Client: The target is GTP cyclohydrolase from Oxalobacteraceae: MFIISFTYTKSASEIDPLLTAHRQYLQEHFASGSFVMSGRKVPRNGGIILVDAMERADVEAIMQEDPYFIGDVATYEITEFVPSMTAEILSSFQPVKQN

The starting nanobody is: QVQLVESGGGLVQAGGSLRLSCAASGRTYIIHSMGWFRQAPGKEREFVAAIRLSRGNTYYADSVKGRFTISRDNAKNTVYLQMNSLKPEDTAVYYCAAGKINLGGSIDESTVQYWGQGTQVTVSS

Computed backbone of the complex, before any changes:
Amino acid sequence: MFIISFTYTKSASEIDPLLTAHRQYLQEHFASGSFVMSGRKVPRNGGIILVDAMERADVEAIMQEDPYFIGDVATYEITEFVPSMTAEILSSFQPVKQN
Amino acid sequence: QVQLVESGGGLVQAGGSLRLSCAASGRTYIIHSMGWFRQAPGKEREFVAAIRLSRGNTYYADSVKGRFTISRDNAKNTVYLQMNSLKPEDTAVYYCAAGKINLGGSIDESTVQYWGQGTQVTVSS
């Protein structure tokens, strides 16, 4: 699984016009199941997206579709991790057992 | 945006085997899961099998469990349905589908994002 962390590099006056398109972008990938969760950072300087995708290249392609990326209003970092333990409500993200 | 193309359908005798293929093209990086539905004449389309592409989890309808195996070739953006021990009641048009796996371990037909055109499987007695 992957975490996208983006941090704003522009002013609110440059970001705010992109908000509707950014929300539509999020909704597309939530509907597909690639996005599991998203939210704003604290302090409020960007956002985080939890992504279920096969490989980093897929996540990079999805990230490059973000209106915030296209508009160059944020920097992006991608972290990959392998879920080994989850709460019960997230058990579908646990590794497939090999026996 | 995404195109799904099925192949491998045909006529087979009961007890026989077929392997269906579904190749994805276009914006394939947006696909979370792929699977198969089937529709027999005069019946509703039903879920058969699904695979989550990121982790390889597989899910099956009870009617095909132990006889059908879904798999993926990552390099080819292709999923396969190996159908063994075929029965006349497996006769249907088989549709490839791209969508999200629900908590019940299937793809809800109403949430399928992309469909293939279907391939006919006929199992003679």

Consultant: All structures and binding outcomes here come from computation, not measurement.

Client: Numbering each chain sequentially, what happens with binder Tyr29 to Met, in CDR1?

Consultant: A large predicted loss. Tyr29 lies against the target's helical Asp58, Ala61, Ile62 and Glu65, and hydrogen-bonds to Glu65. Methionine leaves no reliable binding pose, suggesting that the ring, its hydroxyl or both matter.

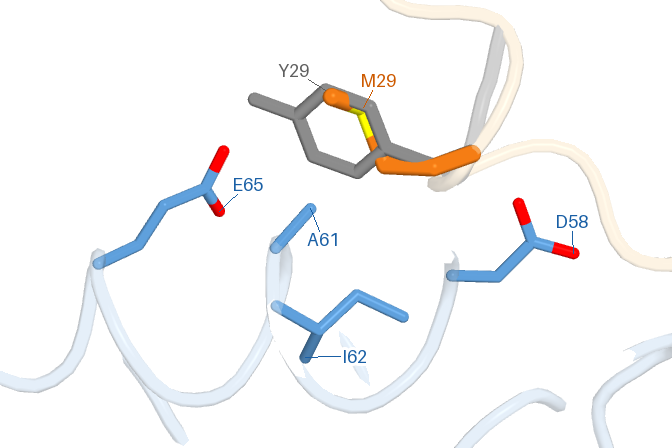
Tyr29 to Met beside target Asp58, Ala61, Ile62 and Glu65, with the old side chain gray, the new orange and the target blue. These views use one predicted model apiece and draw its polar contacts as dashes; the description keeps to bonds found in a majority of the models.

Client: And Gly99 to Gln, in CDR3?

Consultant: That also brings a large predicted loss. Gly99 only grazes target Ser32, so contacts explain little. The mutant's placement is uncertain; perhaps the loop needs glycine's small size or flexibility.

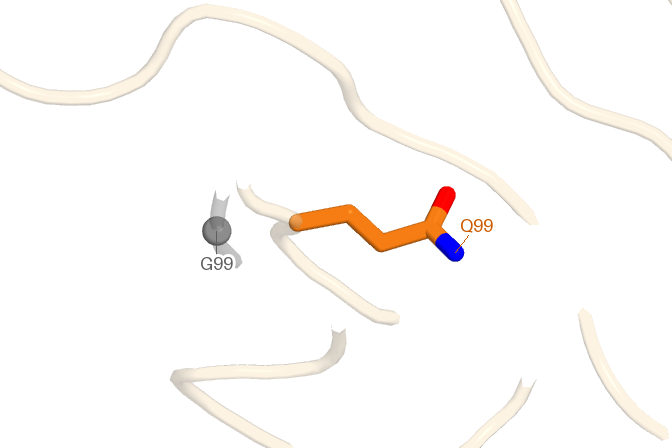
Gly99 to Gln, with no target residue near enough to draw.

Client: What about Arg52 to Tyr, in CDR2?

Consultant: The prediction is a loss. Arg52 hydrogen-bonds to the backbone of target Ser92, and with tyrosine no dependable complex emerges. A rigid ring may be unable to match arginine's reach.

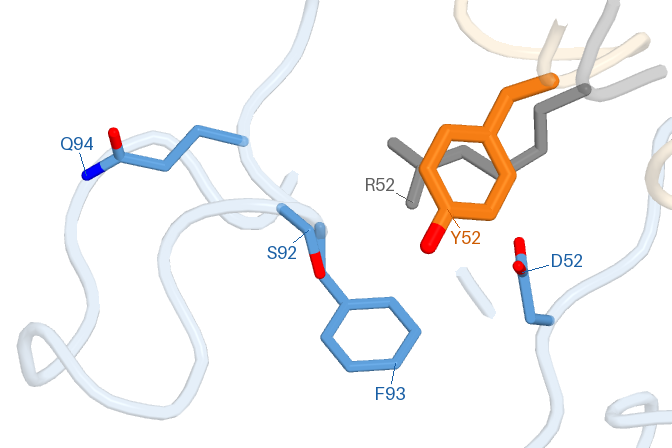
Arg52 to Tyr near target Asp52, Ser92, Phe93 and Gln94.

Client: How does Arg27 to Asn fare, in CDR1?

Consultant: It gives a large predicted loss. Arg27 forms salt bridges with target Glu28 and Glu65. Asparagine is short and neutral, which probably explains why the mutant finds no clear pose.

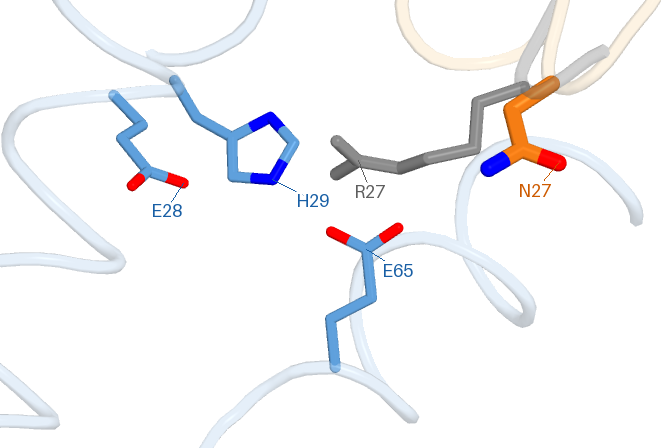
Arg27 to Asn near target Glu28, His29 and Glu65.

Client: Gly56 to Ala, in CDR2?

Consultant: Predicted binding is essentially unchanged. Neither residue consistently touches the target, though binder Ser54 stops packing against target Asp52. The starting design remains the baseline.

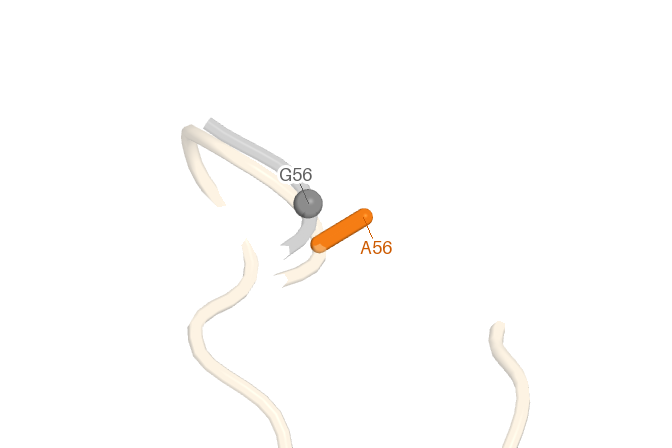
Gly56 to Ala, with no target residue within drawing range.

Client: What does His32 to Leu do, in CDR1?

Consultant: The predicted loss is large. His32 rests against target Gly33 and Asp52 and hydrogen-bonds to the latter. Leucine yields no trustworthy pose; a branched hydrocarbon may suit this polar spot poorly.

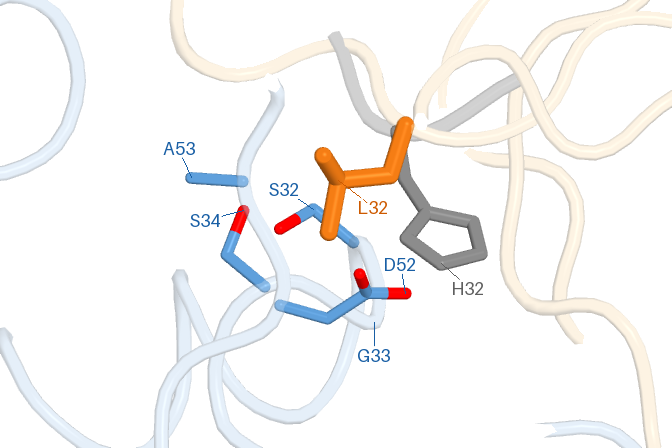
His32 to Leu among target Ser32, Gly33, Ser34, Asp52 and Ala53.

Client: And Ile30 to Val, also in CDR1?

Consultant: A predicted gain, so this mutant becomes the baseline. Both residues pack against target His29, while binder Ser54 gives up its packing on target Asp52. The smaller side chain may fit more easily, but the contacts show no clear cause.

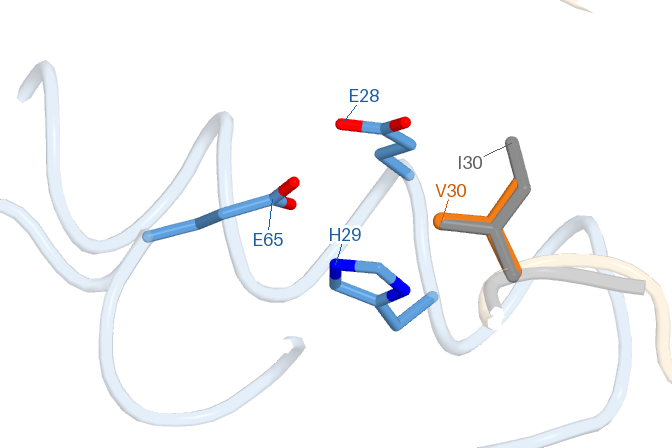
Ile30 to Val near target Glu28, His29 and Glu65.

Client: How about Ser54 to His, in CDR2?

Consultant: It comes out as a predicted loss. Histidine keeps serine's hydrogen bond to target Asp52 and packing on Ala53 and Met54, and adds a bond to Ala53's backbone. However, binder His32 and Arg52 lose their bonds to the backbones of target Gly33 and Ser92, and binder Leu53 leaves Met54. The extra bulk may displace its neighbors.

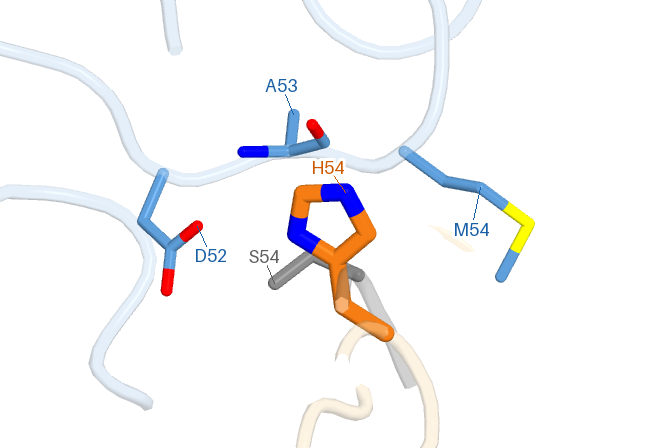
Ser54 to His beside target Asp52, Ala53 and Met54.

Client: Next door, Leu53 to Thr?

Consultant: Another predicted loss. Leucine packs against target Met54, which the shorter, more polar threonine hardly reaches. Binder Arg55 gains a bond to target Ser92's backbone, but binder Val30, His32 and Ser54 each lose contact. Hydrophobic packing here probably helps seat the loops.

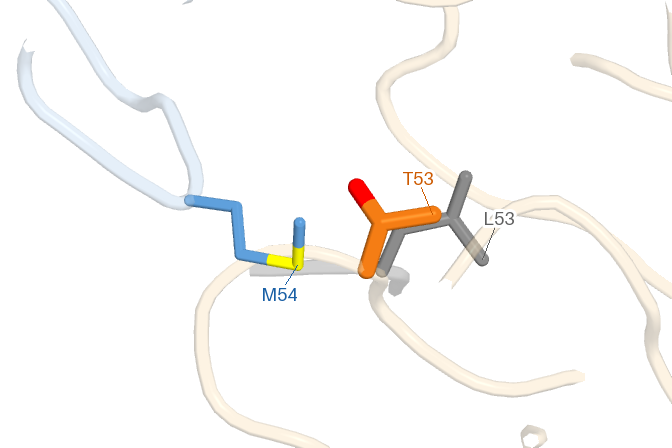
Leu53 to Thr beside target Met54.

Client: What happens with His32 to Ser?

Consultant: This is a predicted gain, and it joins Val30 in the baseline. Serine gives up histidine's bonds to target Asp52 and Gly33, still touches Gly33, and bonds to the backbone of target Ser32. Binder Val30's backbone now hydrogen-bonds to target Ser32 and Ser34, and binder Arg52 packs on target Phe93. A small polar residue seemingly lets CDR1 settle closer.

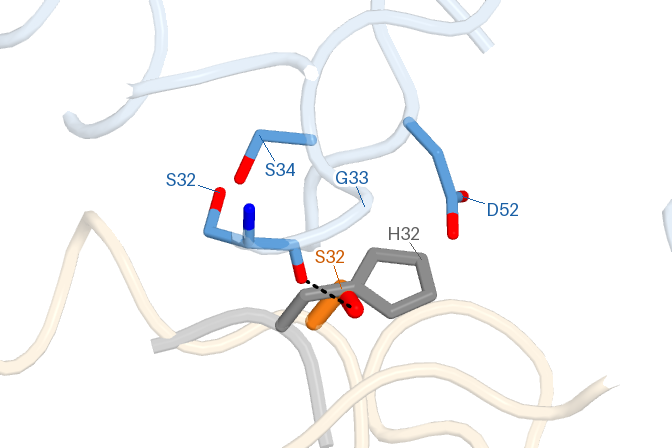
His32 to Ser near target Ser32, Gly33, Ser34 and Asp52.

Client: And that new binder Ser32 to Tyr?

Consultant: A large loss is predicted. Tyrosine touches target Gly33 and bonds to Asp52, as histidine does, but forfeits the bond to target Ser32. Val30's backbone bonds disappear, as does binder Arg52's bond to target Ser92. The ring likely props the loop away.

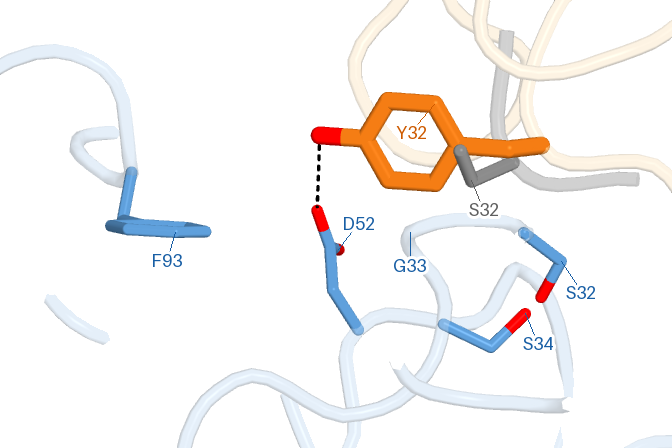
Binder Ser32 to Tyr near target Ser32, Gly33, Ser34, Asp52 and Phe93.

Client: What about binder Ser32 to Arg?

Consultant: Again the predicted loss is large. Serine's close fit against target Ser32 and Gly33 gives way to an unresolved pose. Although target Asp52 offers an opposite charge, arginine is probably too big.

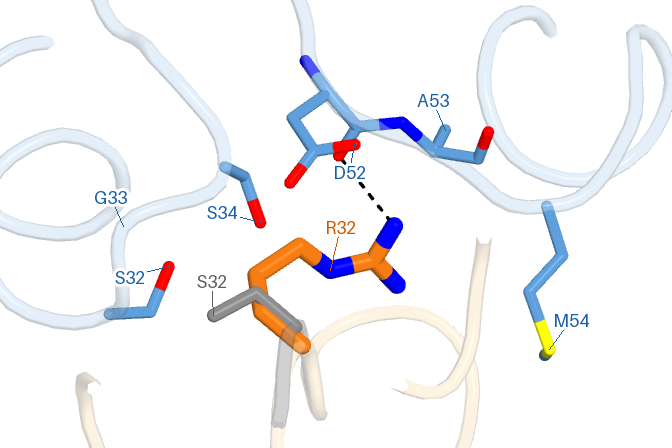
Binder Ser32 to Arg near target Ser32, Gly33, Ser34, Asp52, Ala53 and Met54.

Client: Gln113 to Leu, in CDR3?

Consultant: It yields a predicted gain and enters the baseline. Both side chains pack against target Ser32, so the contacts leave the reason open. Leucine may be easier to bury than a polar amide.

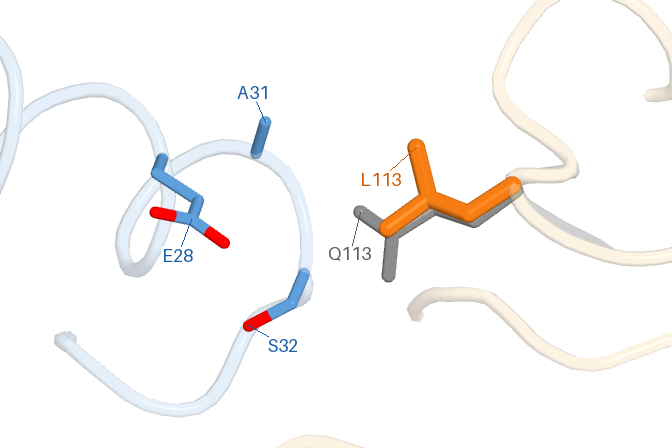
Gln113 to Leu near target Glu28, Ala31 and Ser32.

Client: How does Ser54 to Leu fare?

Consultant: The result is a large predicted loss. Serine bonds to target Asp52 and touches Ala53, whereas leucine leaves the binder without a convincing placement. Added bulk and the missing hydroxyl could both contribute.

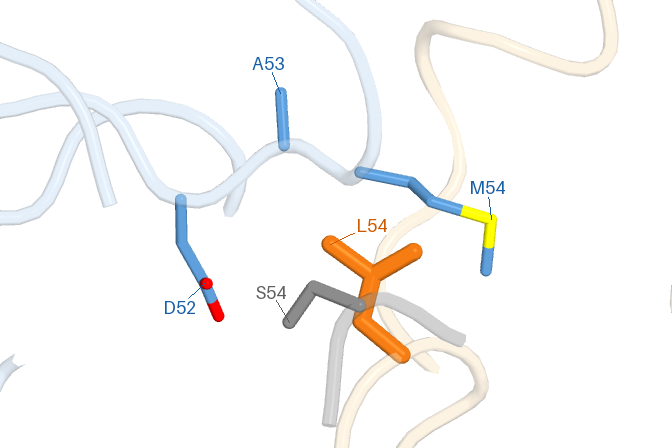
Ser54 to Leu beside target Asp52, Ala53 and Met54.

Client: And Arg55 to Tyr, in CDR2?

Consultant: A predicted gain, carried into the baseline. Arginine packs on target Pro95; tyrosine covers Pro83 as well and hydrogen-bonds to the backbone of target Met1. Aromatic rings pair well with prolines, which may outweigh binder Asn57 losing its bond to target Ser92's backbone.

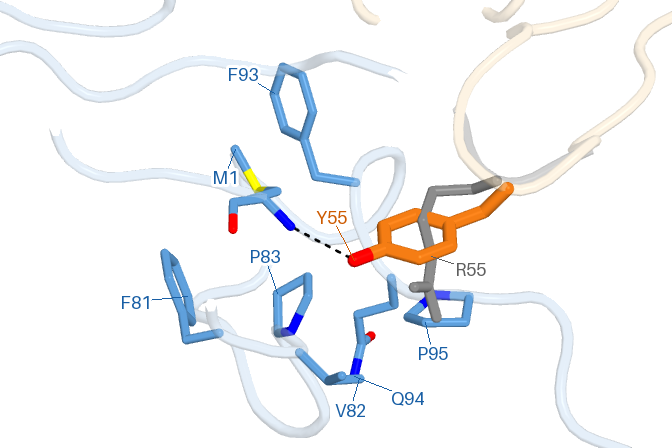
Arg55 to Tyr near target Met1, Phe81, Pro83 and Pro95.

Client: What does Ser54 to Pro do?

Consultant: It brings a large predicted loss. Proline packs against target Asp52, Ala53 and Met54 but lacks serine's hydrogen bond to Asp52. Binder Lys100 gains a bond to target Phe30's backbone, while binder Ser32 comes off target Gly33. Alongside histidine and leucine, this suggests the position needs both small size and a hydrogen-bond donor.

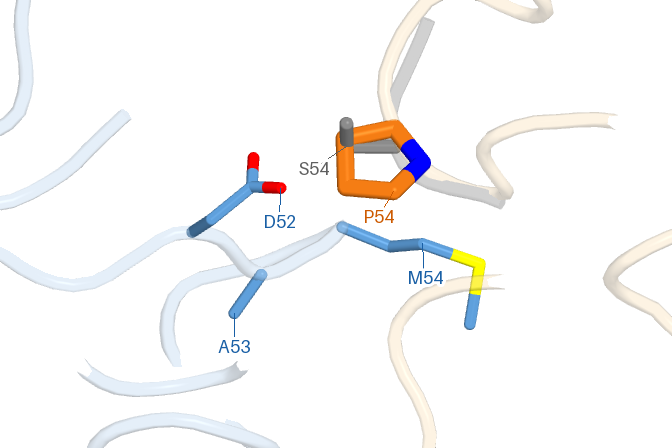
Ser54 to Pro beside target Asp52, Ala53 and Met54.

Client: Which design is best overall?

Consultant: The one combining Ile30 to Val, His32 to Ser, Gln113 to Leu and Arg55 to Tyr. It shows a large predicted gain over the start, with a confidently modelled interface.

Its sequence is: QVQLVESGGGLVQAGGSLRLSCAASGRTYVISSMGWFRQAPGKEREFVAAIRLSYGNTYYADSVKGRFTISRDNAKNTVYLQMNSLKPEDTAVYYCAAGKINLGGSIDESTVLYWGQGTQVTVSS

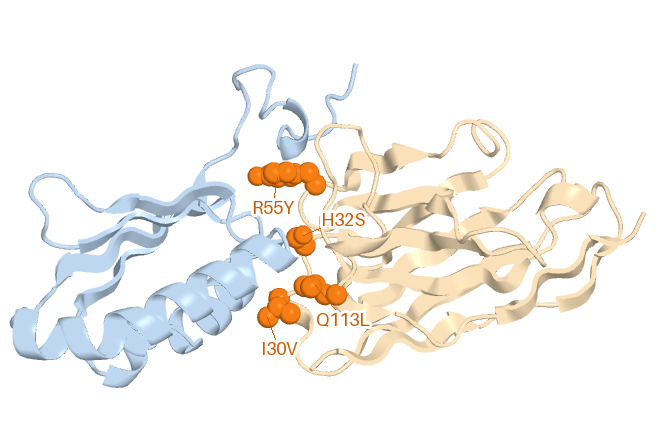
The final complex, with the target pale blue, the binder pale orange and the mutated side chains as orange spheres.

Client: So what does this target want from a binder?

Consultant: In CDR1, the predictions favor positively charged Arg27 between target Glu28 and Glu65, and aromatic Tyr29 against the helix bearing Glu65. Compact Val30 and small, polar Ser32 suit the target stretch from His29 to Ser34.

In CDR2, they favor long Arg52, which in the final model reaches the backbones of target Ser92 and Phe93 and forms a salt bridge with target Asp52. Hydrophobic Leu53 covers target Met54, small Ser54 bonds to Asp52, and aromatic Tyr55 meets target Pro83 and Pro95. In CDR3, they prefer leucine at 113, against target Ser32, and glycine at 99.

They argue against bulk at binder positions 32, 54 and 99, proline at 54, and giving up Arg27, Tyr29, Arg52 or Leu53. An added contact is no promise of a predicted gain when neighboring contacts are lost.